# Shaping a nanobody against a bacterial TIR domain

A tryptophan, with its broad indole ring, is the landmark of this site on a bacterial TIR domain-containing protein.

Target sequence: MKVFISHAEADEELAKRIADTLQNAGLEVWDHRREILPGDNWADKVAQALRESNAMVVLLTPAALHSSWVRREIEYALGQKTYSKRLIPVLVGPPEEISEDDVPWILRYLNMIRLTKPEQKKNLKEITEALLAVAEA

Starting nanobody: QLQLVESGGGLVQAGGSMRLSCAASGSIIGYPMGWHRQAPGKQRELVAAIVGDFTIDDDSVKGRFTISRDNTKNTVYLQMNSLKVEDTAVYYCARGPLFETSDAFYWGQGTQVTVSS

This is the structural model for those sequences.
Amino acid sequence: MKVFISHAEADEELAKRIADTLQNAGLEVWDHRREILPGDNWADKVAQALRESNAMVVLLTPAALHSSWVRREIEYALGQKTYSKRLIPVLVGPPEEISEDDVPWILRYLNMIRLTKPEQKKNLKEITEALLAVAEA
Amino acid sequence: QLQLVESGGGLVQAGGSMRLSCAASGSIIGYPMGWHRQAPGKQRELVAAIVGDFTIDDDSVKGRFTISRDNTKNTVYLQMNSLKVEDTAVYYCARGPLFETSDAFYWGQGTQVTVSS
């Protein structure tokens, strides 16, 4: 199982911590820092990563909900059987900071995780557990 | 306007099976399609949804109901097995938006499913 983390640019540091947590648990994570070299077409590399991955964690923040890139990445995963049951929406922050009403309706019916205090490493384990639960064949 | 017409509802014994159909007057390709239900005195709730080959089902029907689609007929199906009295409801077909929260949901008029013991 190879995991793609969809996130807005503003959420890069959180995405890095989640990627490290998943990798430490033995999951393969696509990492743009290693996969994209100077001179590469960034959009082509991301498109390739989406095709090669078969699980997605999407960080739902106000910035992400307004990101056309995040929307296109989610649309890709929702169109692919390979991502079935392996798309994990992560709602970042408490309800007063991010409303479930702003989340696309189809994502609200997936197994969403609310990450209320993302700065605490123990809170990232729920994402790992969700992915490991769906990783079995 | 897109129109959705449900069929296949009726009376069934507990433990039985039933298949609902939802015929769309236009294309359903690329849209999330879903089955919702509303029992007496309860709010309407999603039962199952499908986007392309990606499917979602509610825990209350887990393993008993299967959503599918036939794009050549613009039709969505709900296969219901091992029916329980608690499944008694009006079942609605819907086409929802994928991302545009301002886009309209389209609803059918509903079909009654009654499960007797």

Every structure here is predicted and every binding outcome computed, with nothing measured.

Initially, binder Pro32, Pro97 and Phe105 rest against that tryptophan, the target's Trp105, while the CDR2 loop covers target Leu78 and its neighbours. Each round modifies the baseline, the best design so far.

## Round 1: Leu52, Ala53, Glu97 and Ser100

Once leucine replaces Gly52, alanine Asp53, glutamate Pro97 and serine Glu100, the binder is predicted to bind more tightly. Unlike glycine, Leu52 reaches target Glu75, Leu78 and Gly79. Ala53 and Ser100 form backbone hydrogen bonds with target Leu78 and Trp105, respectively. Together, these gains apparently outweigh Glu100's lost salt bridge to target Arg71. All four substitutions are kept.

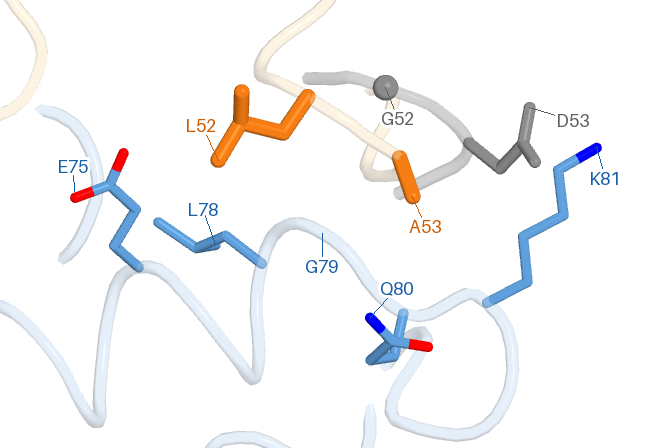
Alanine replaces Asp53 and leucine Gly52, with old side chains gray, new ones orange, and target residues including Leu78 and Gly79 blue. Throughout, dashed lines are the polar contacts of just the one model drawn; some don't hold up in repeat predictions, and the text doesn't count them.

## Round 2: Ile52

With isoleucine in place of Leu52, the nanobody becomes a weaker predicted binder. Position 52 retains only target Gly79, and binder Ala53 loses its backbone bond. Branching nearer the backbone probably fits this surface less well.

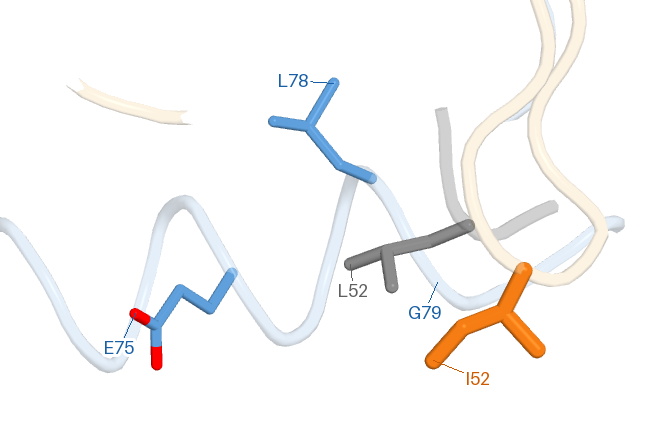
Isoleucine replaces Leu52 beside target Glu75, Leu78 and Gly79.

## Round 3: Ile52, Tyr56, Phe100 and Phe103

Isoleucine replaces Leu52, tyrosine Ile56, and phenylalanine both Ser100 and Asp103. Modelled binding is far weaker than the baseline's. Ile52 again misses target Glu75 and Leu78, Tyr56 loses target Ile106, and neither phenylalanine finds new partners.

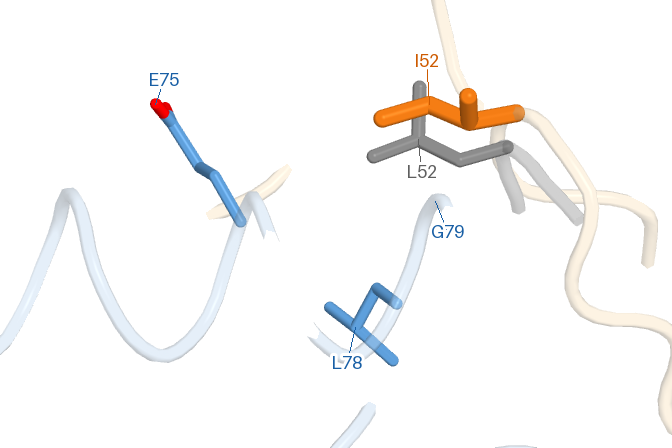
Isoleucine replaces Leu52 near target Glu75, Leu78 and Gly79.

## Round 4: Ala96

If the binder takes alanine in place of Gly96, engagement is expected to strengthen. Glycine has no stable contact, whereas the added methyl meets target Trp105, plausibly filling a small gap. Binder Asp103 also gains a hydrogen bond to target Tyr109. Ala96 joins the baseline.

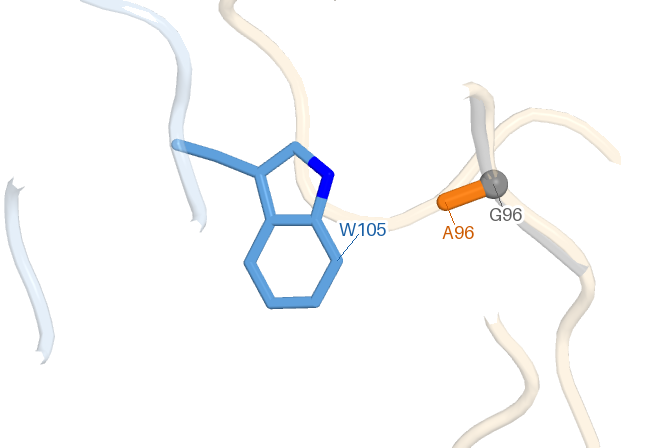
Alanine replaces Gly96 beside target Trp105.

## Round 5: Tyr98 and Ala103

Predicted binding with tyrosine in place of Leu98 and alanine in place of Asp103 is greatly impaired. Position 98 trades target Glu75 for Ile106, and alanine cannot keep aspartate's hydrogen bond to target Tyr109. Either change could be responsible.

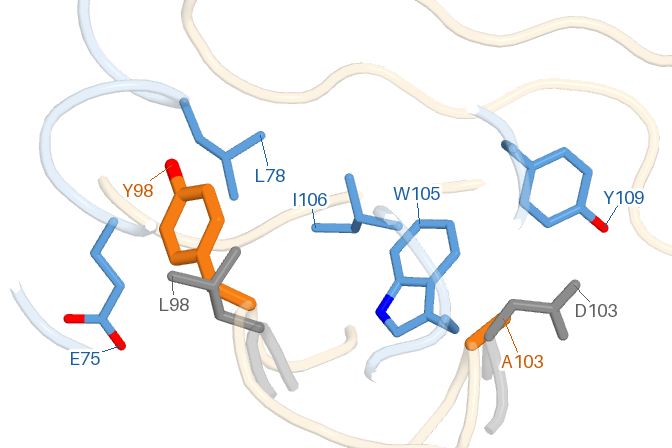
Tyrosine replaces Leu98 and alanine Asp103, with target Glu75, Ile106 and Tyr109.

## Round 6: Tyr102

Against the baseline, the variant with tyrosine in place of Ser102 is predicted to be much weaker. Serine only grazes target Trp105, while tyrosine contacts and hydrogen-bonds to target Tyr109. However, binder Thr101 loses its hold on target Asp102 and Arg108, suggesting that one residue's gain can cost its neighbour more.

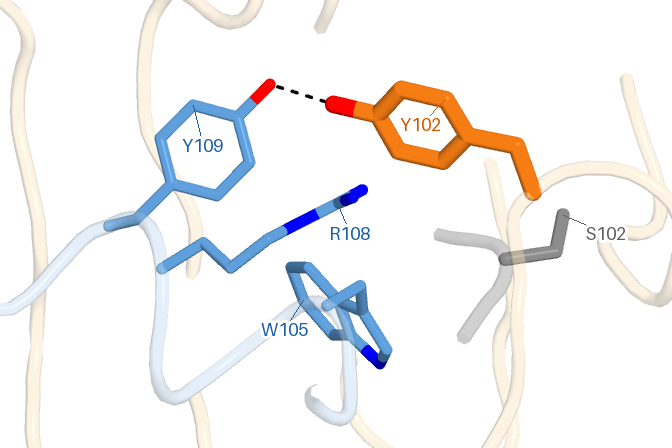
Tyrosine replaces Ser102 near target Trp105, Arg108 and Tyr109.

## Round 7: Met102

Once methionine is adopted in place of Ser102, the modelled binder holds far more loosely. Methionine merely brushes target Arg108, and binder Thr101 again leaves target Asp102. Bulk here seems to unsettle the CDR3 loop.

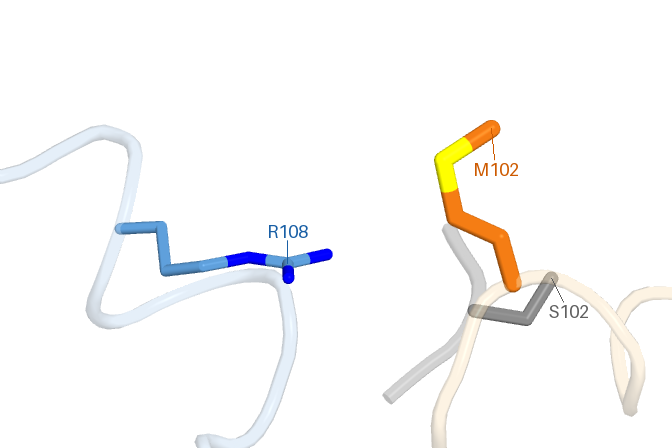
Methionine replaces Ser102 near target Arg108.

## Round 8: Leu54, Asp97, Asp100 and Gly103

Once leucine replaces Phe54, aspartate both Glu97 and Ser100, and glycine Asp103, the nanobody becomes a much weaker predicted binder. Phenylalanine spans target Leu78, Tyr83, Ser84, Leu87 and Leu110, a largely hydrophobic patch that the smaller leucine hardly reaches. Both new aspartates keep their backbone bonds, but Gly103 loses target Trp105 and Tyr109, so the cost may be shared.

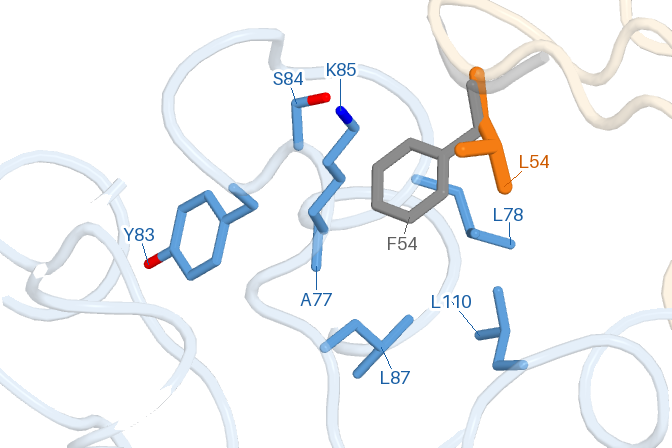
Leucine replaces Phe54 among target Leu78, Tyr83, Leu87 and Leu110.

## Round 9: Tyr100 and His101

Next comes tyrosine in place of Ser100, with histidine in place of Thr101. Computed binding is far weaker than the baseline's. The original pair makes backbone hydrogen bonds to target Trp105 and Arg108, but the replacements cannot be placed reliably, leaving the cause uncertain.

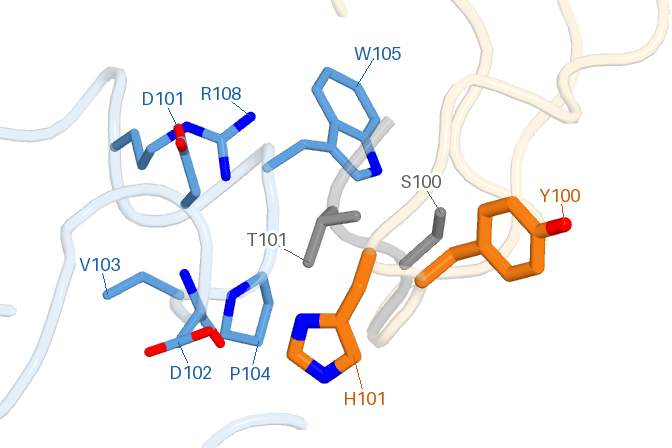
Tyrosine replaces Ser100 and histidine Thr101, with target Asp102, Trp105 and Arg108.

## Round 10: Gly32 and Ile98

If the binder takes glycine in place of Pro32 and isoleucine in place of Leu98, engagement is expected to improve. Position 32 nearly withdraws from target Trp105, while position 98 exchanges contact with target Glu75 and Leu78 for a backbone hydrogen bond to that tryptophan. Removing proline may let CDR3 settle closer, though neither substitution is tested alone. Both carry forward.

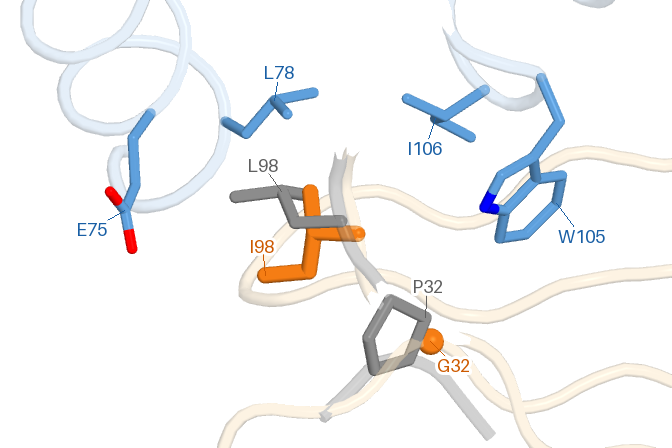
Glycine replaces Pro32 and isoleucine Leu98, with target Glu75, Leu78 and Trp105.

## Round 11: Phe56 and Asp100

Modelled binding with phenylalanine in place of Ile56 and aspartate in place of Ser100 is impaired. Both positions keep their partners, so their contacts explain little. Binder Phe54 does lose target Ala77 and Tyr83, which may contribute.

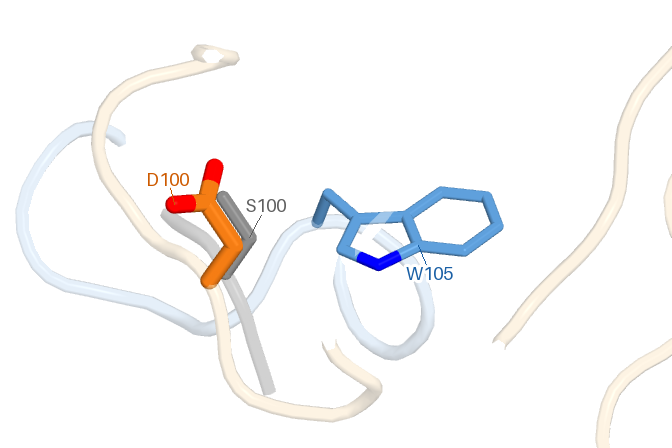
Aspartate replaces Ser100 beside target Trp105.

## Round 12: Asp52, Leu53, Ile100 and Asp102

Against the baseline, a binder with aspartate in place of both Leu52 and Ser102, leucine in place of Ala53 and isoleucine in place of Ser100 is predicted to be far weaker. Asp52 keeps only target Gly79, and Leu53 lacks the backbone bond to target Leu78. A negative charge probably suits neither that leucine nor target Glu75.

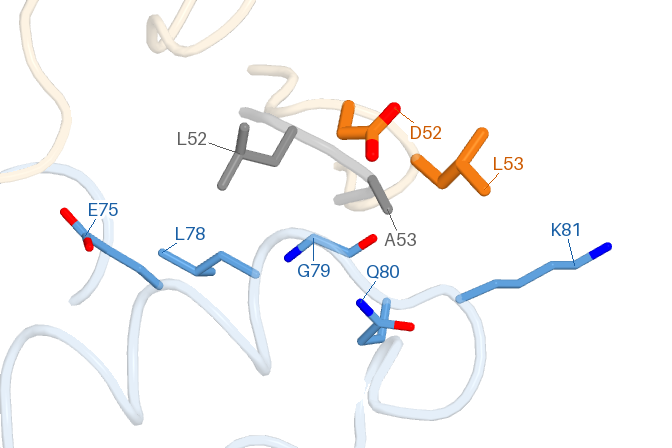
Aspartate replaces Leu52 and leucine Ala53 near target Glu75, Leu78 and Lys81.

## Round 13: Met98, Tyr99, Arg100 and Trp105

Once methionine replaces Ile98, tyrosine Phe99, arginine Ser100 and tryptophan Phe105, the binder is predicted to hold much more loosely. The backbone bonds survive, and the new tryptophan touches the target's own. However, contact with target Glu75 passes from position 99 to 98, and binder Phe54 loses target Ala77 and Tyr83. No single cause stands out.

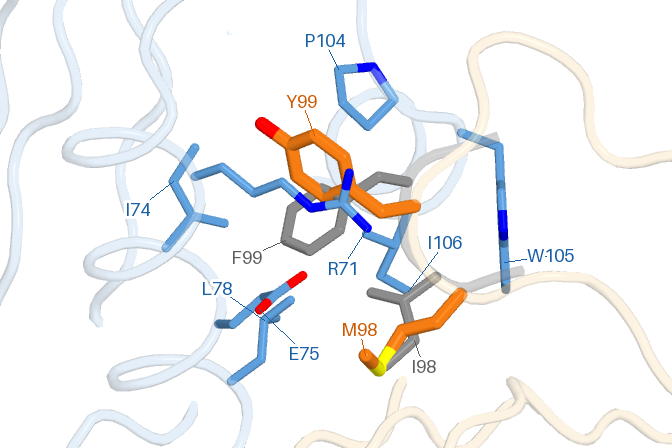
Methionine replaces Ile98 and tyrosine Phe99 near target Arg71, Ile74, Glu75 and Pro104.

## Round 14: Leu51, Gly53, Val56 and Met105

Once leucine replaces Val51, glycine Ala53, valine Ile56 and methionine Phe105, predicted binding becomes far weaker. Leu51 loses target Trp105, and Gly53 gives up all of alanine's steady contacts, including the backbone bond. Glycine's flexibility may loosen CDR2.

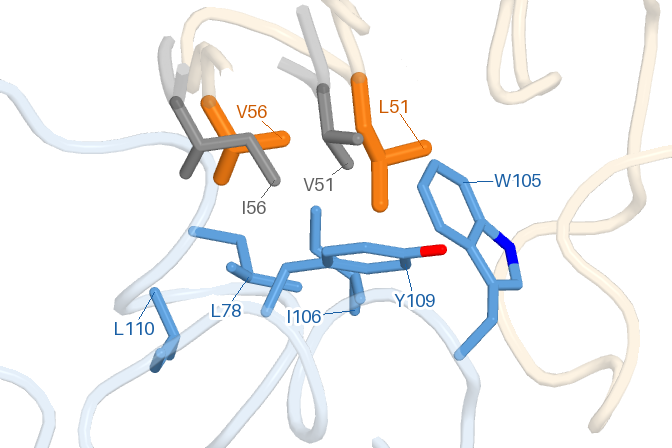
Leucine replaces Val51 and valine Ile56 near target Trp105, Ile106 and Tyr109.

## Round 15: Ile52 and Asp101

Consider isoleucine in place of Leu52, with aspartate in place of Thr101. Computed binding falls far below the baseline's. Ile52 repeats its earlier losses. The aspartate forfeits threonine's contact with target Asp102, perhaps through charge repulsion, and its backbone bond to target Arg108.

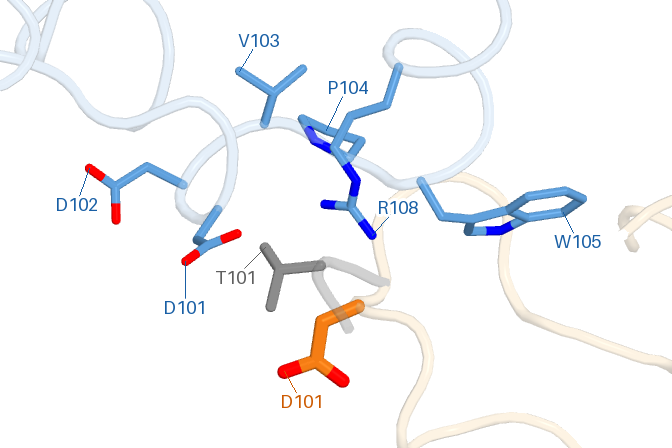
Aspartate replaces binder Thr101 near target Asp101, Asp102 and Arg108.

## What the target wants

The best design comes from round 10 and is predicted to bind far better than the start. It carries Gly32, Leu52, Ala53, Ala96, Glu97, Ile98 and Ser100.

Final sequence: QLQLVESGGGLVQAGGSMRLSCAASGSIIGYGMGWHRQAPGKQRELVAAIVLAFTIDDDSVKGRFTISRDNTKNTVYLQMNSLKVEDTAVYYCARAEIFSTSDAFYWGQGTQVTVSS

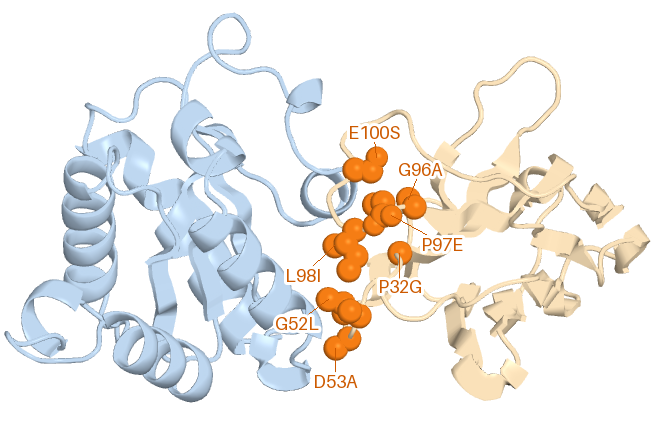
The final complex shows the target in pale blue, the binder in pale orange, and changed side chains as orange spheres.

The predictions favor surrounding target Trp105 with backbone hydrogen bonds from binder positions 97, 98 and 100, plus small nonpolar side chains at 49, 51 and 96. Alongside, binder Phe99 lays its ring against target Ile74 and Pro104, and uncharged Thr101 holds target Asp102 and Arg108.

Around target Leu78, they favor leucine at binder position 52, alanine at 53 with its backbone bond, and phenylalanine across the hydrophobic patch at 54. The binder's aliphatic Leu46 and Ile56 cover target Tyr109.

Single substitutions argue most clearly against isoleucine at 52 and bulk at 102. Combined ones also caution against negative charge at 52 or 101, a smaller side chain at 54, and removing Asp103. New contacts appear to help most when the existing backbone bonds and Phe54's packing survive.